# Substitutions in a nanobody directed at a Porphyromonas Txe/YoeB toxin

The target is a Txe/YoeB family addiction module toxin from Porphyromonas. The site lies in its N-terminal region, where a strand and neighboring helices present hydrophobic side chains flanked by acidic ones. All structures and binding outcomes described here are computational predictions, not measurements.

Target sequence: MFQILFSQRAESDYDFITKNWSQASVRKVIKLLTEIEQDPRVGTGKPEQLKHYKDKEIWSRRIDKKNRLIYSIDNDEVLVILISMIGHYADK

Starting nanobody (VHH) sequence: QVQLQESGGGLVQAGGSLRLSCTTSGFNVRRRVMSWFRQAPGEEREFVGAIFWLFGLTDYADSVKGRFTISRDNAKNTFYLQMNSLKTEDTAVYYCAAGKFSLNGYRQRELYDYWGQGTQVTVSS

Co-folded model of the target and the binder:
Amino acid sequence: MFQILFSQRAESDYDFITKNWSQASVRKVIKLLTEIEQDPRVGTGKPEQLKHYKDKEIWSRRIDKKNRLIYSIDNDEVLVILISMIGHYADK
Amino acid sequence: QVQLQESGGGLVQAGGSLRLSCTTSGFNVRRRVMSWFRQAPGEEREFVGAIFWLFGLTDYADSVKGRFTISRDNAKNTFYLQMNSLKTEDTAVYYCAAGKFSLNGYRQRELYDYWGQGTQVTVSS
């Protein structure tokens, strides 16, 4: 299983979601994280690798129409870093 | 340094109640799963229940579900196990533990890096 670490932005986003959004949204996030821990490239939410990041393997999963769970995968450390959960991660 | 210390164990009659406490220091509880395990003589440590601070999520072993409740003191680094309707089968040493964040592995002993020394709970008939 992959170890999940939270960025400061991802922790802040989750806290905002629990305080302001439905329990259904909270359960969706938990389901996505459960799947990511098992296999970060397979699961619900239309997992998609973001191709514009040359040195990093970054993925997106759909929480709802406006919001995406964004995370990076480090295979060598067997690690996922959660980047953000609110909004759509802008391609730079 | 990381420290975990249980308290509140003792002797109780079947059908009774007992509350265990686990005081923690030296780590960020928001980045951890906190759990209770128990061990009867001659048996392996078994999962009792867990709490995730960040998620407000709890889960319990089937054998204690509906009888045991985990809670935390938001102002303290202290977690509790409220044990109601105790049975003689609940007799064990109870351990609190802190593990890496995991939604799939929190029932497994191997997730947990830090353990308390344990507190004895004895349920008499």
């Amino acid at each position: 299983m992959f170890q999940i670490l939270f960025s400061q932005r991802a922790e802040s986003d989750y806290d905002f979601i629990t305080k302001n959004w439905s329990q259904a949204s909270v359960r969706k996030v938990i389901k996505l994280l459960t799947e990511i821990e098992q296999d970060p490239r397979v699961g619900t939410g239309k997992p998609e690798q973001l191709k514009h990041y040359k040195d990093k393997e970054i993925w997106s999963r759909r929480i709802d129409k406006k919001n995406r769970l964004i995370y990076s995968i480090d295979n060598d450390e067997v690690l996922v870093i959660l980047i953000s959960m609110i909004g759509h991660y802008a391609d730079k | 340094q990381v420290q975990l210390q249980e308290s509140g164990g003792g002797l109780v009659q079947a059908g009774g109640s007992l509350r265990l406490s686990c005081t923690t220091s030296g780590f960020n509880v928001r980045r951890r799963v906190m759990s209770w395990f128990r061990q009867a003589p001659g048996e392996e440590r078994e999962f009792v229940g867990a709490i995730f601070w960040l998620f407000g999520l709890t889960d319990y072993a089937d054998s204690v579900k509906g009888r045991f409740t985990i809670s935390r003191d938001n102002a303290k680094n202290t977690f509790y196990l409220q044990m109601n309707s105790l049975k003689t089968e609940d007799t064990a040493v109870y351990y609190c533990a802190a593990g890496k964040f995991s939604l799939n592995g929190y029932r497994q002993r191997e997730l947990y890096d830090y353990w308390g020394q344990g507190t004895q709970v004895t349920v008499s008939s």

Residues are numbered sequentially along each chain, not by an antibody scheme. In the starting design, the binder's CDR1 loop faces target Phe6, Glu11 and Asp15, and CDR2 lies against target Phe6, Tyr14, Ile30 and Leu33. CDR3 spans the target's strand at Ile4 and Phe6 and its helix at Leu33, Thr34 and Glu37. Each variant is made from the best design so far and compared with it.

## CDR1 and CDR3 at the acidic residues

The first variant, Arg31Val, replaces a CDR1 arginine that hydrogen bonds to the backbone of target Phe6 and forms a salt bridge with target Glu11. Its predicted effect on binding is to weaken it greatly. No reliable bound arrangement emerges, plausibly because a short, nonpolar side chain can supply neither interaction.

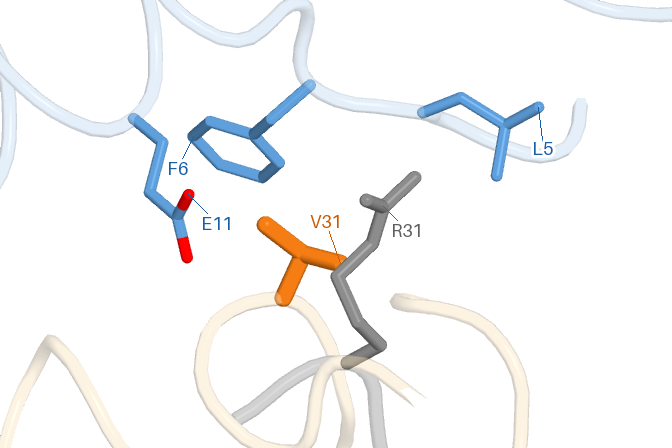
Arg31Val beside target Leu5, Phe6 and Glu11, with the old side chain gray, the new one orange and target residues blue. Here and below, any dashes link polar atoms that lie close in one sampled model; the discussion ignores those that don't recur across predictions.

Arg31Tyr changes the same arginine and is paired with Ser102Tyr, at a CDR3 serine that hydrogen bonds to target Glu37. When introduced into this binder, the pair is predicted to impair binding severely. The nanobody cannot be placed with confidence. Both positions trade a polar contact for a bulky ring, and either could be responsible.

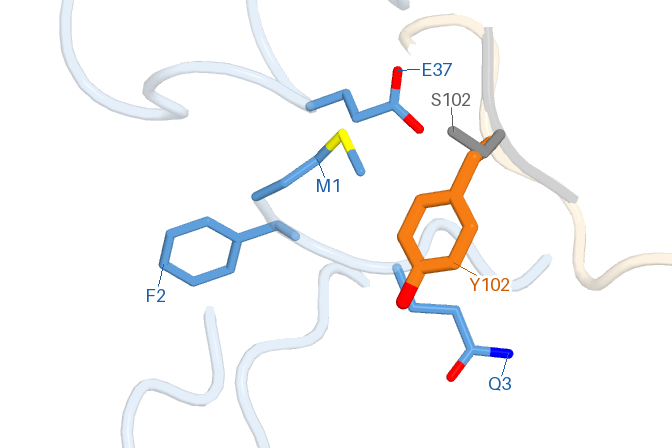
Ser102Tyr with target Met1, Phe2, Gln3 and Glu37.

Arg30Val removes the neighboring CDR1 arginine, which forms a salt bridge with target Asp15. Our calculations indicate that it disfavors complex formation. Val30 rests against target Glu11, and a nonpolar contact with an acidic residue is probably a poor exchange for a charge pair.

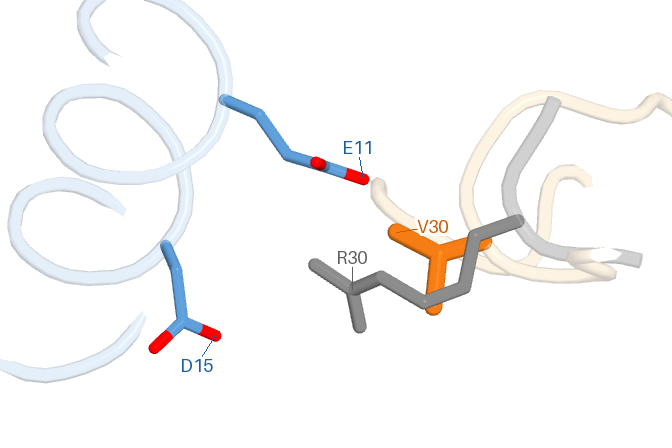
Arg30Val with target Glu11 and Asp15.

## CDR3 between the N-terminus and the helix

Asn104Tyr alters a CDR3 residue that lies against target Met1 and Glu37. The asparagine hydrogen bonds to the backbone of target Thr34, and to Glu37 through both its side chain and its backbone. Our model suggests that the substitution hinders recognition of the target. Tyr104 touches target Met1, Thr34, Glu37 and Gln38, keeps the bond to Thr34 and adds one to Gln38, but no longer hydrogen bonds to Glu37. The large ring may shift the loop's backbone away from that carboxylate.

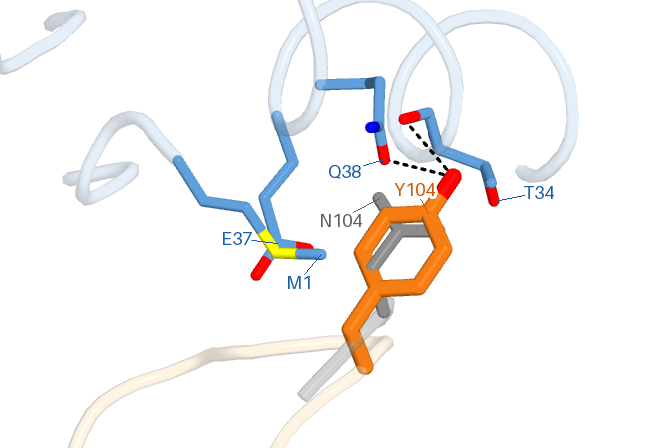
Asn104Tyr with target Met1, Thr34, Glu37 and Gln38.

Ser102Phe replaces only the serine that bonds to target Glu37. Given this substitution, the binder is expected to bind the target far worse. No dependable complex is obtained. Phenylalanine cannot donate the hydrogen bond, and its ring may not fit between Glu37 and the target's N-terminus.

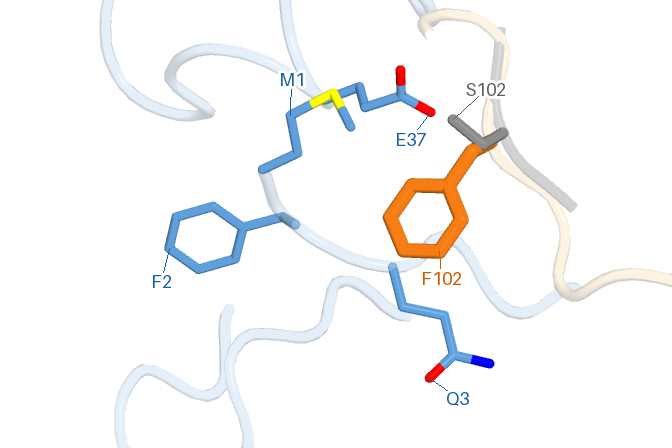
Ser102Phe with target Met1, Phe2, Gln3 and Glu37.

Ser102His exchanges the same hydroxyl, the partner of target Glu37, for a polar ring. What this does to predicted binding is weaken it sharply. The binder's placement is again uncertain. Because histidine can donate a hydrogen bond, the result suggests that size or geometry matters here as well as polarity.

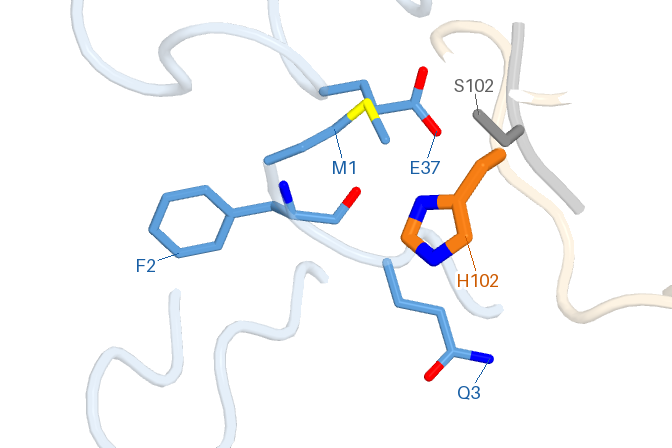
Ser102His with target Met1, Phe2, Gln3 and Glu37.

## The strand and the surface around Glu37

The next variant combines Ser102His with Phe101Lys, which replaces a CDR3 ring resting on target Ile4 and Phe6. Introduced together, they strongly impair modelled binding. There is no trustworthy structure from which to read contacts. A charged lysine seems ill suited to that hydrophobic patch, but Ser102His is already very damaging alone, so the lysine's share is unknown.

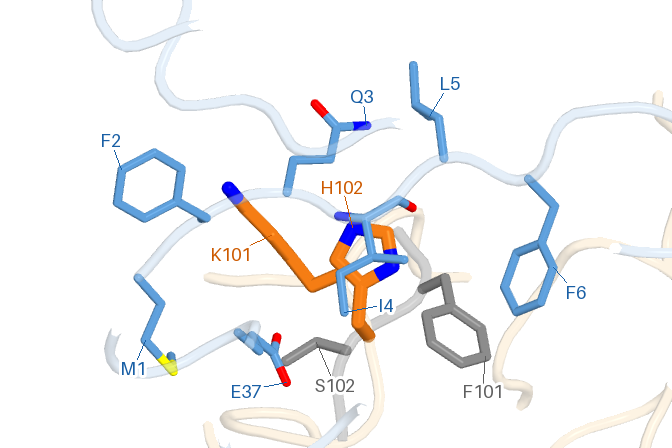
Phe101Lys and Ser102His laid onto the earlier design's pose, with target Met1 through Phe6 and Glu37.

Arg31Phe puts an aromatic ring in place of the CDR1 arginine that engages the target's Phe6 backbone and Glu11. Our calculations indicate that it makes complex formation less favorable, and the starting design remains the best so far. Phe31 lies against both target residues without bonding to either. This packing may explain why it fares less badly than valine, although it apparently does not make up for the polar contacts.

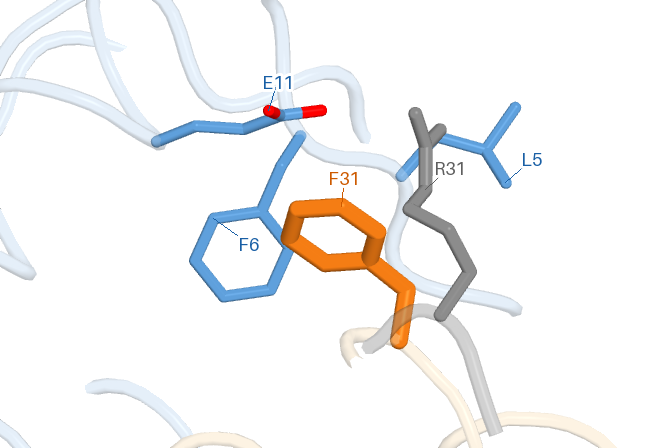
Arg31Phe with target Leu5, Phe6 and Glu11.

Arg31Gln replaces that arginine with a neutral amide and comes with Gly105Arg, at a CDR3 glycine that only grazes target Met1. Our model suggests that the pair enhances recognition of the target, and both substitutions are carried forward. Gln31 keeps the hydrogen bond to the backbone of target Phe6, packs against that residue and hydrogen bonds to target Glu11. Arg105 lies along target Met1 and forms a salt bridge with target Glu37. Position 31 thus appears to need hydrogen bonding more than charge, but the gain cannot be assigned to either substitution alone.

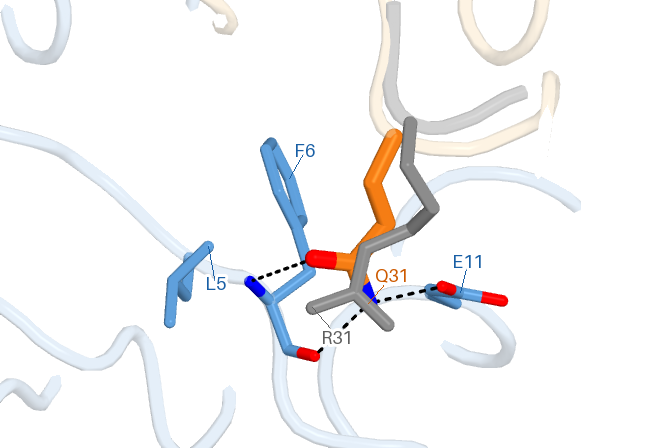
Arg31Gln with target Leu5, Phe6 and Glu11.

Lys100Asn and Phe101Asp change adjacent CDR3 residues, the lysine touching target Gln3 and the phenylalanine covering target Ile4 and Phe6. If the binder is given both, it is expected to bind much worse. No credible binding mode is found. Placing a carboxylate on hydrophobic side chains is a likely cost, although losing the lysine may also contribute.

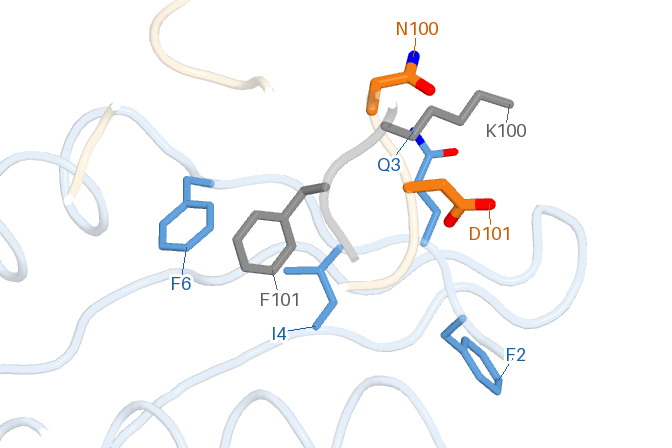
Lys100Asn and Phe101Asp laid onto the earlier design's pose, with target Phe2, Gln3, Ile4 and Phe6.

Ser102Thr and Arg105Lys alter the serine that hydrogen bonds to target Glu37 and the arginine that contacts target Met1 and Glu37. Their computed effect is to weaken binding greatly. The complex is too uncertain to interpret, even though the hydroxyl and positive charge are preserved. Threonine's extra methyl group may crowd the site, or lysine may fail to reproduce the arginine's reach, and this variant does not distinguish between them.

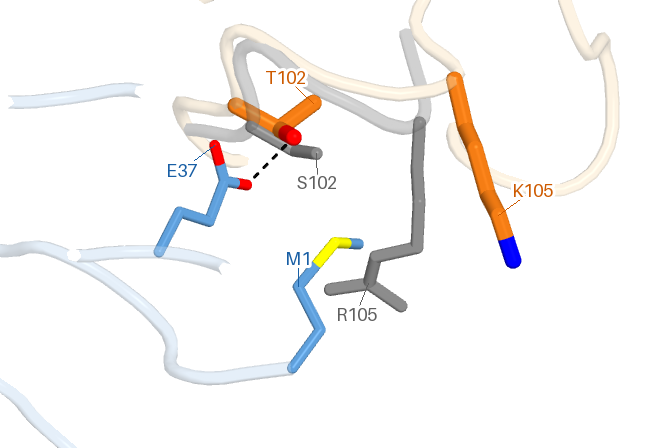
Ser102Thr and Arg105Lys with target Met1 and Glu37.

Phe101Tyr adds a hydroxyl to the ring that sits on target Ile4 and Phe6. When introduced into this binder, it is predicted to impair binding severely. The nanobody has no well-defined position on the target. As this is the only change, it suggests a snug, nonpolar environment with little tolerance for an added polar group.

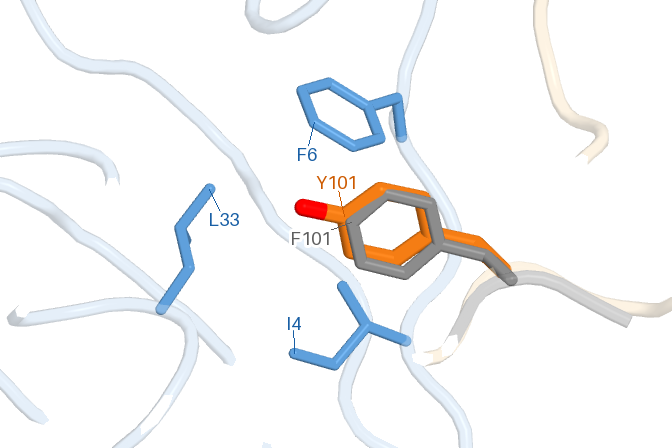
Phe101Tyr with target Ile4, Phe6 and Leu33.

## The CDR1 flank

Arg32Asn changes a CDR1 residue that makes no persistent contact with the target. Our calculations indicate that it is roughly neutral toward complex formation, and it is not retained. Asn32 likewise has no consistent partner, which fits a position outside the interface.

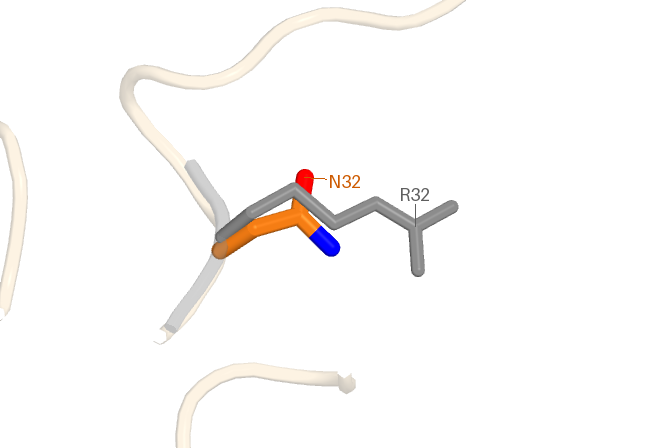
Arg32Asn, with no target residue near enough to be drawn.

## The helical surface and adjoining strand

Asn104Leu places a nonpolar side chain where the asparagine touches target Met1 and hydrogen bonds to target Thr34 and Glu37. Our model suggests that it enhances recognition, and the variant becomes the best design so far. Leu104 fits against target Met1, Thr34, Glu37 and Gln38 while its backbone still hydrogen bonds to Glu37. Tyrosine reaches the same residues but loses that bond, so the benefit may come from broader packing with the backbone left in place.

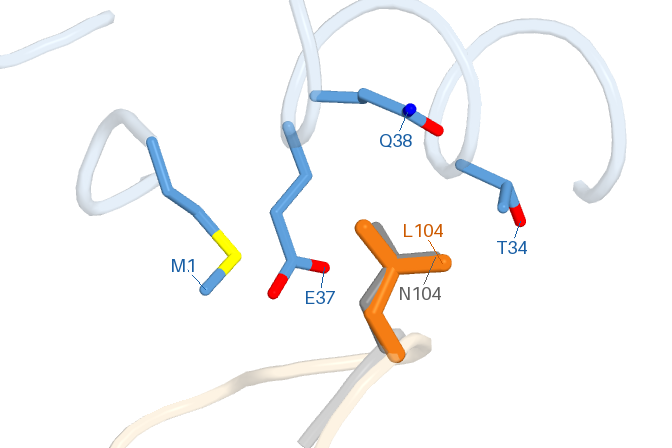
Asn104Leu with target Met1, Thr34, Glu37 and Gln38.

Phe55Leu replaces a CDR2 ring that contacts target Phe6, Tyr14, Ile30 and Leu33. Given this substitution, the binder is expected to bind the target better, and it is carried forward. Leu55 packs against Tyr14 and hydrogen bonds to it through the binder's backbone. The smaller side chain may let the loop settle differently, but the other hydrophobic contacts are lost, so the contacts do not fully explain the gain.

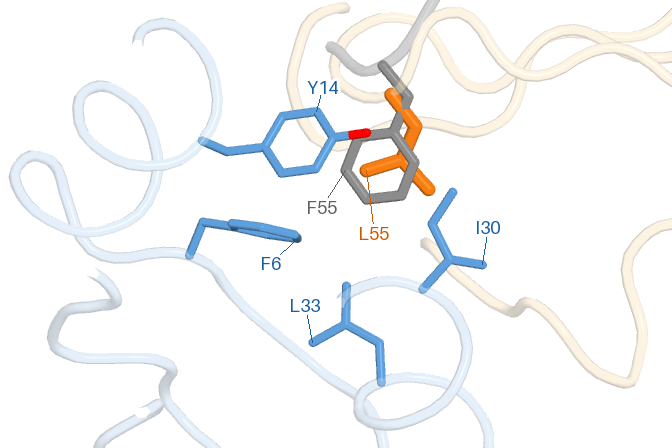
Phe55Leu with target Phe6, Tyr14, Ile30 and Leu33.

Phe101Val and Leu104Lys replace the ring on target Ile4 and Phe6 and the leucine against target Met1, Thr34, Glu37 and Gln38. What they do to predicted binding is weaken it greatly. Val101 forms a backbone-to-backbone hydrogen bond with target Ile4 but loses the ring's packing. Lys104 keeps the leucine's contacts and adds a hydrogen bond to target Gln38. Elsewhere, binder Arg30 and Lys100 gain contact with target Glu11 and Gln3, respectively. Loss of the ring is the likelier cause, given the sensitivity of position 101, but neither substitution is tested alone.

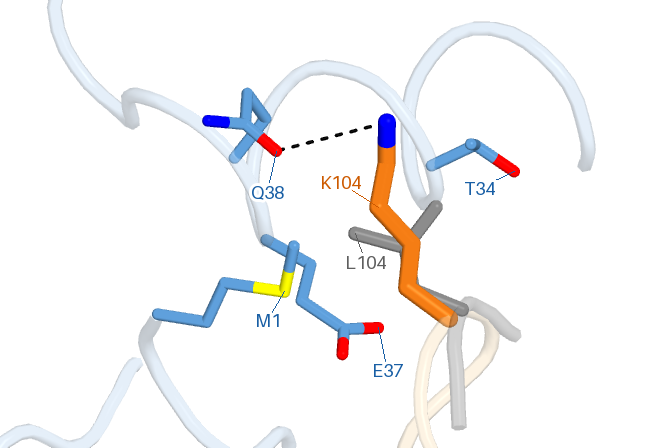
Leu104Lys with target Met1, Thr34, Glu37 and Gln38.

## The complete interface

The best design overall carries Arg31Gln, Phe55Leu, Asn104Leu and Gly105Arg. It is predicted to bind far better than the starting design, and its interface is modelled with confidence.

Final sequence: QVQLQESGGGLVQAGGSLRLSCTTSGFNVRQRVMSWFRQAPGEEREFVGAIFWLLGLTDYADSVKGRFTISRDNAKNTFYLQMNSLKTEDTAVYYCAAGKFSLLRYRQRELYDYWGQGTQVTVSS

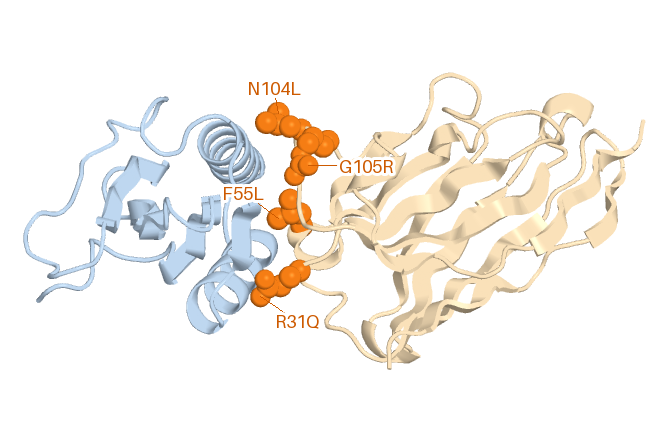
The final complex, with the target pale blue, the binder pale orange and side chains that differ from the start as orange spheres.

In this complex, binder Arg30 forms salt bridges with target Glu11 and Asp15, and binder Leu54 rests on target Phe6 and Glu11. Binder Arg105 still touches target Met1, but its salt bridge with Glu37 is no longer seen.

Against this target, the predictions favor a CDR3 with phenylalanine at 101 over target Ile4 and Phe6, and a small serine at 102 bonded to target Glu37. Binder Leu103, which is never varied, covers target Leu33 and Thr34. A medium-sized hydrophobic residue suits position 104, with the backbones of both 103 and 104 bonding to Glu37. In CDR1, the predictions favor a positive charge at 30 and a hydrogen-bonding side chain at 31, where glutamine is supported only in combination with Arg105. In CDR2, they prefer leucine to phenylalanine at 55, beside target Tyr14. They disfavor nonpolar replacements at 30 and 31, polar or charged groups at 101, rings at 102, and a bulky residue at 104 that costs the backbone its bond to Glu37.